Substitutions in an antibody Fv against a replication protein A domain

The target is the Trifolieae protein annotated as replication protein A 70 kDa DNA-binding subunit B/D first OB fold domain-containing protein.

Target sequence: MAGRFDFLCDAVPGRTSWRFKVRVSRIWEVTGYMRADQVNAVEMVLLDSKGGKIQATLRKQLLYLFQRMLEEELVYVMSFFTVTPSSGAYRSTHHPYKLVFQMKTRIELCESPEIPRYGLSLSTIAEISAVRG

Starting Fv, with the heavy and light chains each numbered sequentially: VH: QVQLVQSGAEVKKPGASVKVSCKAFGYTFTNYGIHWVRQAPGQGLEWVGWIYPRRGTTNYAQKFQGRVTMTRDTSISTAYMELSRLRSDDTAVYYCAREKDNTMIPAIWGQGTMVTVSS VL: DIQMTQSPSSVSASVGDRVTIACRASESIDDGLNWYQQRPGKAPQLLIYAADDLQSGVPSRFSGSGSGTDFTLTINSLQPEDFATYYCQQYFTENITFGGGTKLEIK

Predicted structure:
Amino acid sequence: MAGRFDFLCDAVPGRTSWRFKVRVSRIWEVTGYMRADQVNAVEMVLLDSKGGKIQATLRKQLLYLFQRMLEEELVYVMSFFTVTPSSGAYRSTHHPYKLVFQMKTRIELCESPEIPRYGLSLSTIAEISAVRG
Amino acid sequence: QVQLVQSGAEVKKPGASVKVSCKAFGYTFTNYGIHWVRQAPGQGLEWVGWIYPRRGTTNYAQKFQGRVTMTRDTSISTAYMELSRLRSDDTAVYYCAREKDNTMIPAIWGQGTMVTVSS
Amino acid sequence: DIQMTQSPSSVSASVGDRVTIACRASESIDDGLNWYQQRPGKAPQLLIYAADDLQSGVPSRFSGSGSGTDFTLTINSLQPEDFATYYCQQYFTENITFGGGTKLEIK
Repeated sequence: MAGRFDFLCDAVPGRTSWRFKVRVSRIWEVTGYMRADQVNAVEMVLLDSKGGKIQATLRKQLLYLFQRMLEEELVYVMSFFTVTPSSGAYRSTHHPYKLVFQMKTRIELCESPEIPRYGLSLSTIAEISAVRG
Repeated sequence: QVQLVQSGAEVKKPGASVKVSCKAFGYTFTNYGIHWVRQAPGQGLEWVGWIYPRRGTTNYAQKFQGRVTMTRDTSISTAYMELSRLRSDDTAVYYCAREKDNTMIPAIWGQGTMVTVSS
Repeated sequence: DIQMTQSPSSVSASVGDRVTIACRASESIDDGLNWYQQRPGKAPQLLIYAADDLQSGVPSRFSGSGSGTDFTLTINSLQPEDFATYYCQQYFTENITFGGGTKLEIK
């Protein structure tokens, strides 16, 4: 069944075989506690065709695999994620879960996107930088 | 069909530079990384580095830092590897290889380019 | 850099034999290991990726196993076209490294 996609609102822990069509609406680097010149993770907000949003985390060990291909505002088919609770100080969406990249994660640039480009709320920078559960 | 076609054999003197080309066919060039791997006569495979054509980002093996430059021309779907200050132990077949999907796994190889460095 | 050690460096075998080739990483690479076949005068060809996943078009007589530091390539029922050199390669880190190779020769 070509072209079938899961929706972000349905993401729950336990299943890894997800297939999402998403736009990277925000992407930013997170530096280490003791080493501000070292990237510790890349965080992003993903947006799907139903207007769903989810945060996704790309950990330091996997930056070399995926960071090179990820650009803000581009649309991808992304599959195979760990889904975990979205808790902690730097929460950027209302989704109860977040996606975590794993070595088996696949991303493919999509050339004909149907996903809204400007799905941002009017949140302050403080809300984006210091999200609480 | 996905294919990589490399430039022809080169003979160089020590101290010169060589630039090997790798032209891509059958896929969207900017969407996949290209590795460069060399093999000295009778020896094993040695990774030189990779380039991601969309942004031109590169990563080089430490052994080649400062001597290798990888570039691309997206208008003609071609990747390049330039190795400078050549010495006799740079004599090798140089391969380009496209990654499997977007995985950093060298999978689809060019035919190789023999570079001979002799005085 | 992660060092990849292959053993044996060469092996002699007959058509129909079962052959195993070992690869050991200097530190854990999880399942981030590939196997390649290289026939004389030809470019390498990917056989196995992610330790045990068979590349499309590769005969089912090839299989991979292992995780962490110790990996094995197995060829069941060796065919004449399998006489070649085999390389393992890790991609767990950004500095990719190959093993030294194992030459498989006809007995």

All structures and binding effects described here are computed, not measured.

Could heavy Asn31→Tyr cost the binder some of its grip on the target? No, the predicted grip stays about as before. In CDR-H1, the asparagine rests against target Leu109. The longer tyrosine keeps that contact, reaches target Cys110 and hydrogen-bonds to target Glu111. These additions bring no clear benefit, so the starting design remains the template, the best design so far on which each candidate is built.

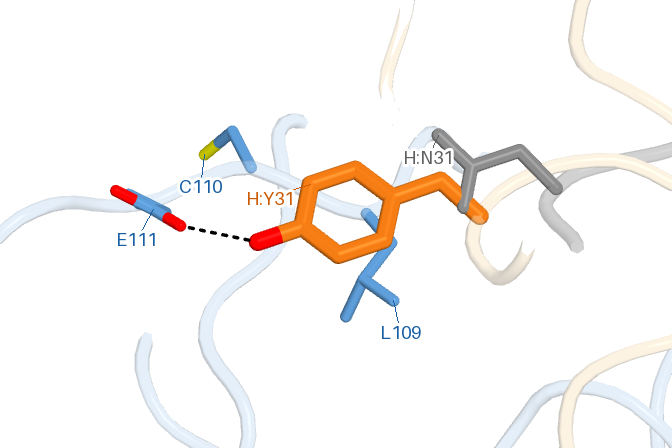
Heavy Asn31→Tyr, with the old side chain gray, the new one orange, and target Leu109, Cys110 and Glu111 blue. In every panel, a dashed line is a polar contact in that particular model; only those that persist from model to model count as bonds in the text.

Does heavy Asn31→Tyr + heavy Gly33→Phe tend to improve or spoil binding? It is predicted to spoil it badly. Heavy Gly33, also in CDR-H1, lies at the edge of contact with target Arg68. The candidate cannot be placed reliably on the target, so its contacts are unknown. Since the tyrosine alone is tolerated, suspicion falls on the bulky phenylalanine.

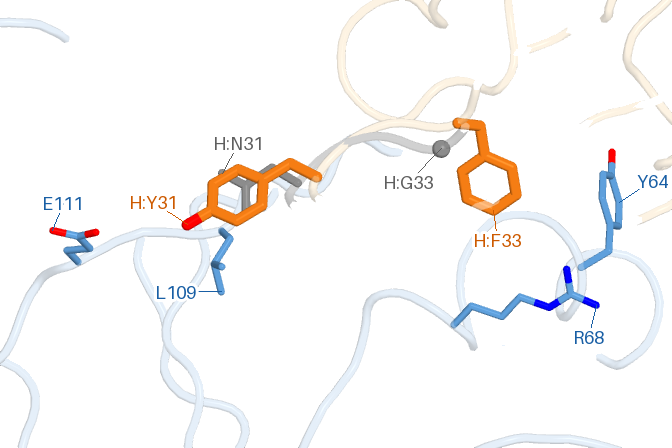
Heavy Asn31→Tyr + heavy Gly33→Phe, with target Tyr64, Arg68, Leu109 and Glu111.

Does heavy Glu99→Arg make this binder stickier? No, it is predicted to be far less sticky. The CDR-H3 glutamate forms a salt bridge with target Arg68, and with arginine in its place no dependable binding arrangement emerges. Reversing the charge probably turns an attraction into a repulsion.

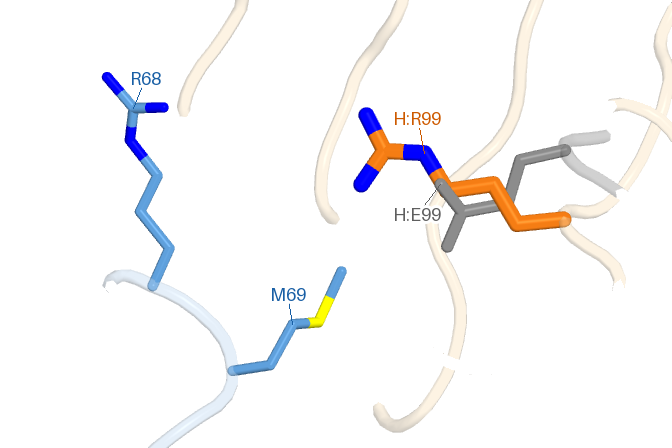
Heavy Glu99→Arg, with target Arg68 and Met69.

Does heavy Gly33→Phe alone strengthen the binder's hold? No, predicted binding gets much weaker, and again the modelled complex is too uncertain to interpret. The phenylalanine is thus enough to do the damage. Glycine has no side chain and only grazes target Arg68, so a large ring may crowd this part of the interface.

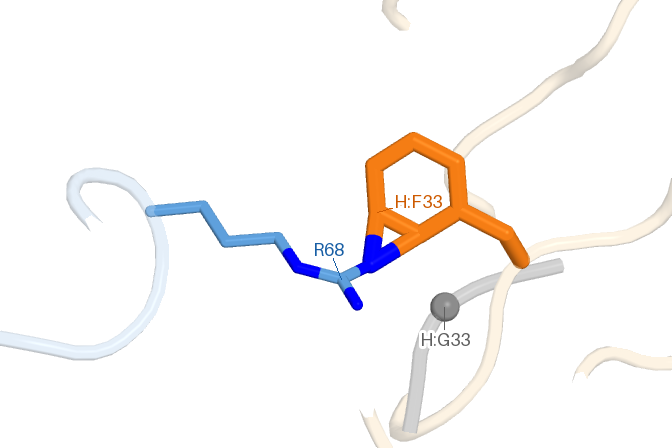
Heavy Gly33→Phe, with target Arg68.

Would the heavy Arg54→Glu candidate bind better or worse than the template? Far worse, by prediction. This CDR-H2 arginine only brushes target Glu71, Leu74 and Leu109, yet the glutamate version has no trustworthy placement. An acid near target Glu71 plausibly repels it, since charges act beyond the range of close packing.

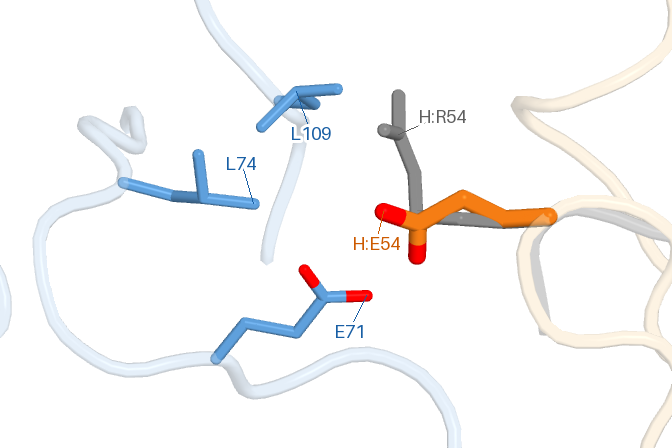
Heavy Arg54→Glu laid onto the template's pose, with target Glu71, Leu74 and Leu109.

Weaker or stronger: the binder with heavy Thr103→Gly + light Asp31→Glu? Stronger, as computed, and this candidate becomes the template. In CDR-H3, the threonine skims target Leu65 and Arg68, and the glycine stays marginal, near target Leu65 and Met69. In CDR-L1, the aspartate hardly reaches target Met103 and Lys104, whereas glutamate, one carbon longer, lies against that positively charged lysine. The backbone of light Ala50 also gains a hydrogen bond to target Lys104, heavy Asp101 meets target Glu108, and light Tyr91 meets target Leu65. Added loop flexibility and a longer reach may both help, but neither substitution can be credited separately.

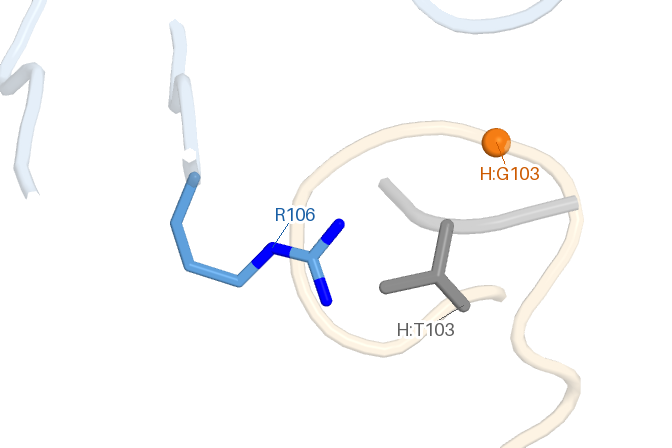
Heavy Thr103→Gly, with target Arg106.

Could heavy Asn102→Ser + heavy Gly103→Ile cost the binder some grip? Yes, the predicted grip loosens. The CDR-H3 asparagine sits against target Phe66, while the shorter serine only skirts target Arg68, Met69 and Ile107. Isoleucine adds hydrophobic contact with target Leu65 and Phe66, but the hydrogen bond from light Ala50 to target Lys104 disappears. Either substitution could be responsible, and neither is kept.

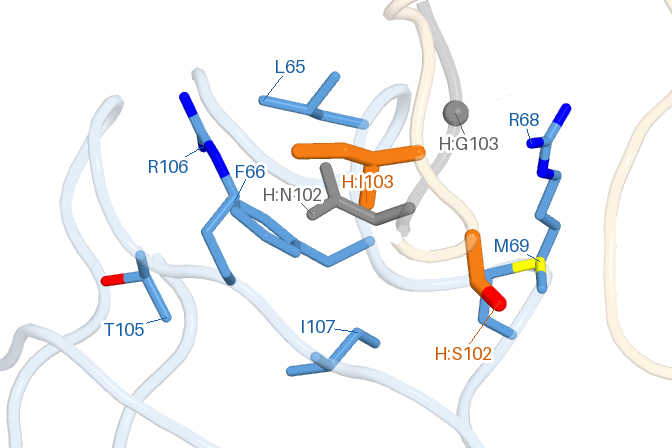
Heavy Asn102→Ser + heavy Gly103→Ile, with target Leu65, Phe66, Arg68, Met69, Thr105, Arg106 and Ile107.

On the current template, does heavy Gly33→Phe tend to improve or spoil binding? It tends to spoil it in the prediction. The glycine has no consistent target contact here. The ring reaches target Met69, and light Glu94 gains a salt bridge to target Arg68. However, heavy Asp101 parts from target Glu108, heavy Met104 leaves target Tyr64, and light Ala50 loses its bond to target Lys104. Making room for the ring appears to shift the wider interface.

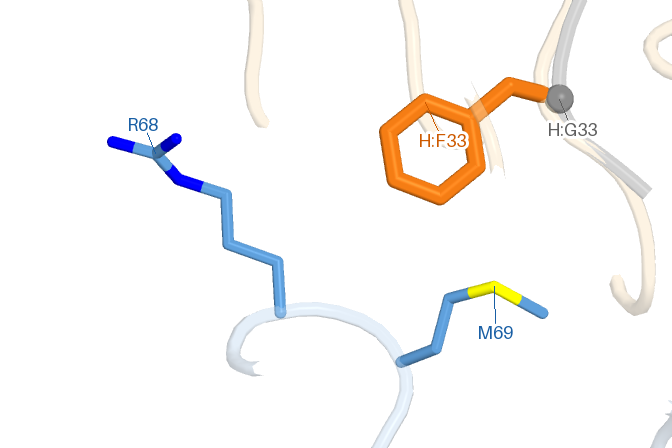
Heavy Gly33→Phe, with target Arg68 and Met69.

Does light Asp53→Glu make the binder stickier? No, it is modelled as about equally sticky, and the template stays. Either acid at this CDR-L2 position forms a salt bridge with target Lys104. Glutamate adds packing against the lysine and heavy Lys100 meets target Arg106, but light Ala50 loses its hydrogen bond. The preserved charge may matter more here than length.

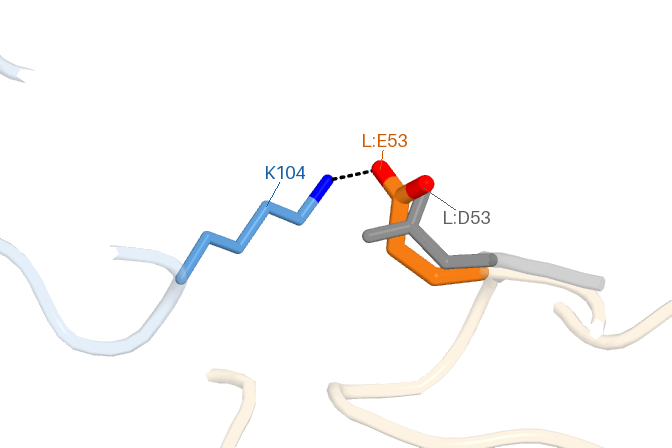
Light Asp53→Glu, with target Lys104.

Does heavy Gly103→Arg strengthen the binder's hold? No, predicted binding gets weaker. Where glycine lightly touches target Leu65 and Met69, arginine brings a positive charge close to target Arg106. Heavy Tyr32 loses its hydrogen bond to target Glu108, heavy Asp101 leaves that same residue, and light Ala50 no longer bonds to target Lys104. Repulsion and added bulk are both plausible causes.

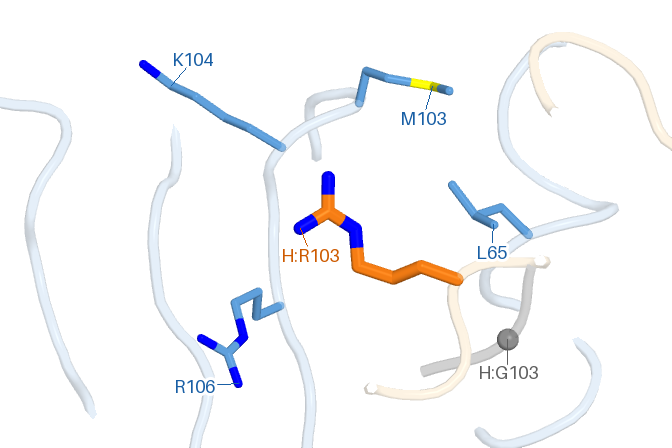
Heavy Gly103→Arg, with target Leu65, Met103, Lys104 and Arg106.

Would a candidate with heavy Asn31→Tyr bind better or worse than the current template? Better, by prediction, and the substitution is carried forward. Tyrosine retains the asparagine's contact with target Leu109 and adds a hydrogen bond to target Glu111. A ring tipped with a hydroxyl suits a hydrophobic patch beside an acid. The same bond brings no clear gain on the starting design, so the benefit seems to depend on the intervening substitutions, in a way the contacts do not explain.

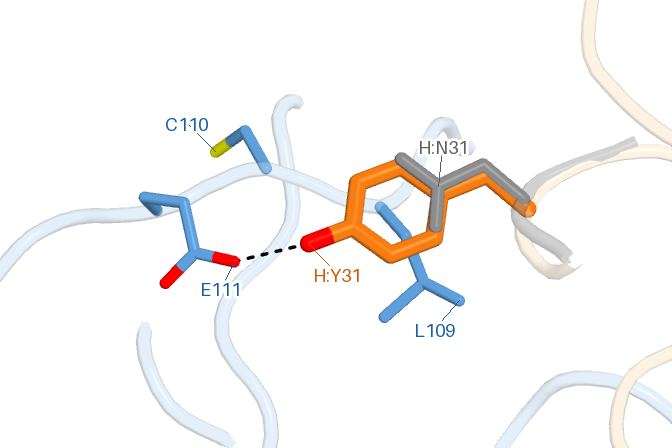
Heavy Asn31→Tyr, with target Leu109, Cys110 and Glu111.

Weaker or stronger: this new template with heavy Gly33→Phe? Weaker, as computed. Glycine's glancing contact with target Arg68 gives way to a ring against target Met69, and the salt bridge between heavy Glu99 and target Arg68 is lost. Heavy Asp101 gains a backbone hydrogen bond with target Ile107 but sits near the like charge of target Glu108. Again, bulk seems to unsettle the surrounding interactions.

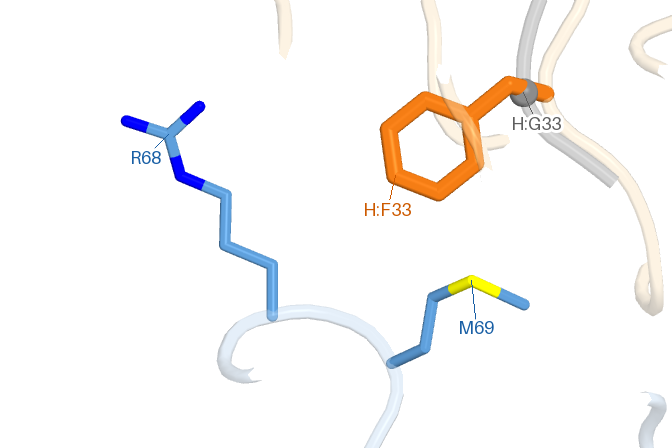
Heavy Gly33→Phe, with target Arg68 and Met69.

Could heavy Gly33→Leu + heavy Tyr52→Phe cost the binder some grip? Yes, the modelled grip loosens. Leucine presses against target Arg68, which glycine only grazes. In CDR-H2, tyrosine contacts target Arg68 and Met69, but phenylalanine keeps only the arginine. Heavy Tyr31 and Tyr32 lose their hydrogen bonds to target Glu111 and Glu108, respectively. This fits crowding at heavy position 33, although the missing hydroxyl may contribute too.

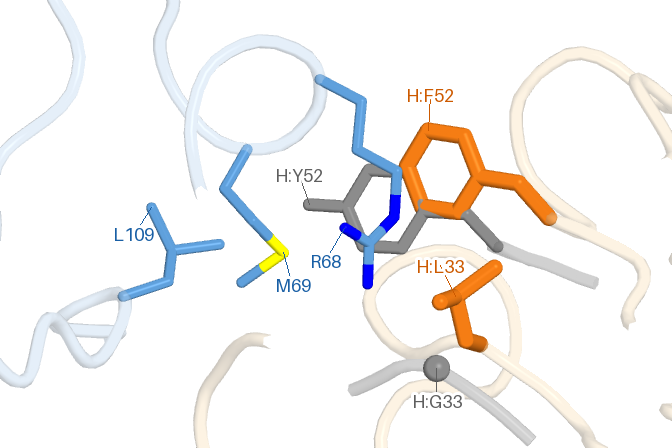
Heavy Gly33→Leu + heavy Tyr52→Phe, with target Arg68, Met69 and Leu109.

Does light Tyr91→Phe tend to improve or spoil binding? It seems to do neither in the prediction, so tyrosine stays. Both rings at this CDR-L3 position lie against target Leu65 and Met103. The hydrogen bond to target Tyr64 comes from the binder's backbone and survives, suggesting that the hydroxyl of light Tyr91 adds little.

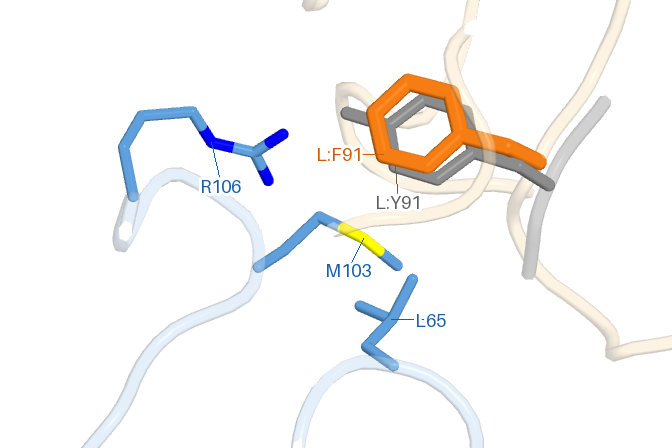
Light Tyr91→Phe, with target Leu65, Met103 and Arg106.

Does heavy Asn102→Met make the binder stickier? No, it is predicted to be less sticky. Asparagine rests on target Phe66 and Ile107. Methionine spreads across target Met69, Tyr76, Ile107, Glu108 and Leu109 and makes a backbone hydrogen bond with that isoleucine. However, it gives up target Phe66, and heavy Asp101 parts from target Glu108. The contacts do not readily explain the decline, but they show that touching more of the target need not help.

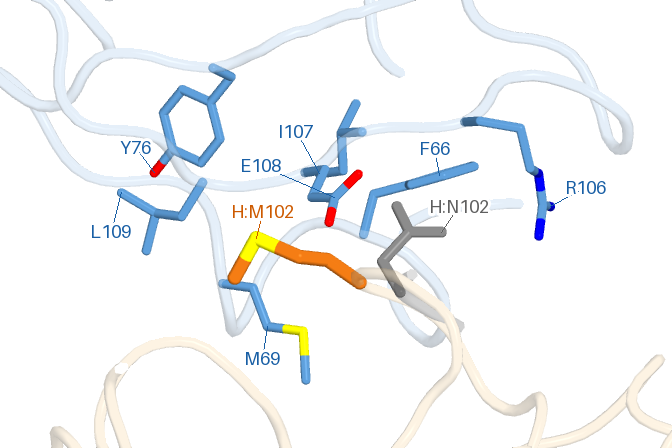
Heavy Asn102→Met, with target Phe66, Met69, Tyr76 and Arg106 through Leu109.

Does light Phe92→Tyr strengthen the binder's hold? No, predicted binding stays roughly where it is, and the template is unchanged. Either CDR-L3 residue contacts target Met103 and hydrogen-bonds through its backbone to target Tyr64. The added hydroxyl finds no evident partner on the target.

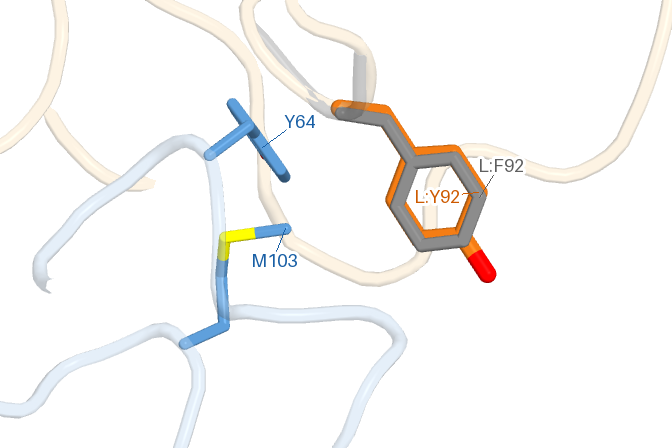
Light Phe92→Tyr, with target Tyr64 and Met103.

Would the heavy Pro106→Leu candidate bind better or worse than the template? Better, as computed, and it becomes the template. Neither residue at this CDR-H3 position touches the target consistently, so direct contact cannot explain the gain. Removing proline's backbone constraint may let the loop settle more favorably.

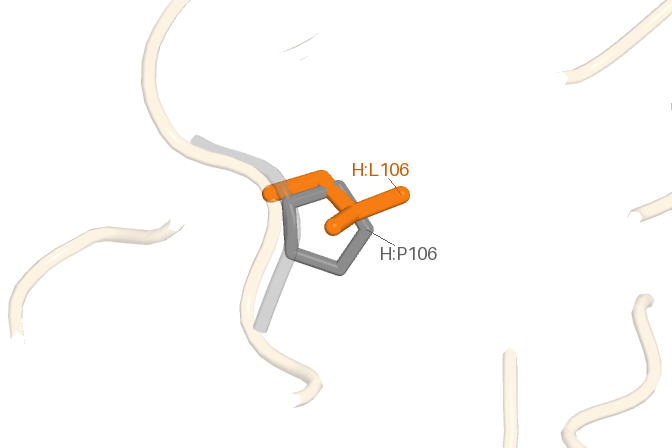
Heavy Pro106→Leu, with no target residue near enough to draw.

The best design overall carries heavy Asn31→Tyr + heavy Thr103→Gly + heavy Pro106→Leu + light Asp31→Glu. It is predicted to bind far better than the starting design, and its interface is modelled with confidence.

Final sequence: VH: QVQLVQSGAEVKKPGASVKVSCKAFGYTFTYYGIHWVRQAPGQGLEWVGWIYPRRGTTNYAQKFQGRVTMTRDTSISTAYMELSRLRSDDTAVYYCAREKDNGMILAIWGQGTMVTVSS VL: DIQMTQSPSSVSASVGDRVTIACRASESIDEGLNWYQQRPGKAPQLLIYAADDLQSGVPSRFSGSGSGTDFTLTINSLQPEDFATYYCQQYFTENITFGGGTKLEIK

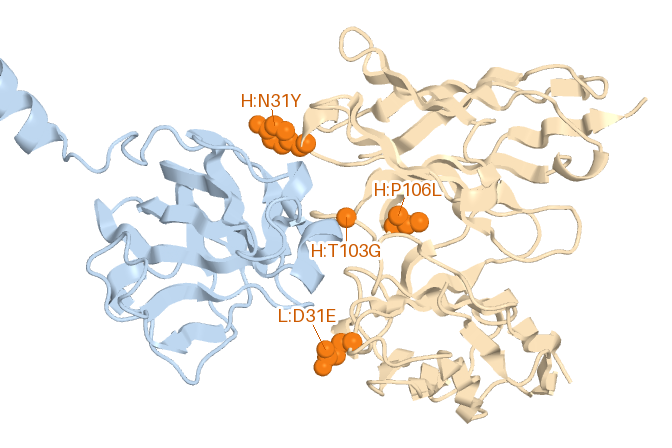
The whole final complex, with the target pale blue, the binder pale orange and side chains that differ from the start as orange spheres.

Against this target, the predictions favor matching charges. Heavy Glu99 pairs with target Arg68, which also lies against the rings of heavy Trp50 and Tyr52. Heavy Arg54 and Arg55 pair with target Glu71, and heavy Asp101 with target Arg106. Target Lys104 takes an acidic setting, with salt bridges from light Asp52 and Asp53, packing from light Glu31 and a backbone hydrogen bond from light Ala50.

They also favor tyrosines at heavy positions 31 and 32, which combine packing with hydrogen bonds to target Glu111 and Glu108. At light positions 91 and 92, either tyrosine or phenylalanine serves against target Met103 while the backbone engages target Tyr64. In CDR-H3, the preferred combination is heavy Asn102 bonding to the backbone of target Ile107, a small heavy Gly103, a hydrophobic heavy Met104 against target Leu65, and leucine in place of proline at heavy position 106.

The predictions argue against reversing the charge at heavy position 54 or 99, adding bulk at heavy position 33, and placing methionine at heavy position 102 or arginine at heavy position 103. They generally favor new contacts that leave the existing salt bridges, hydrogen bonds and packing intact.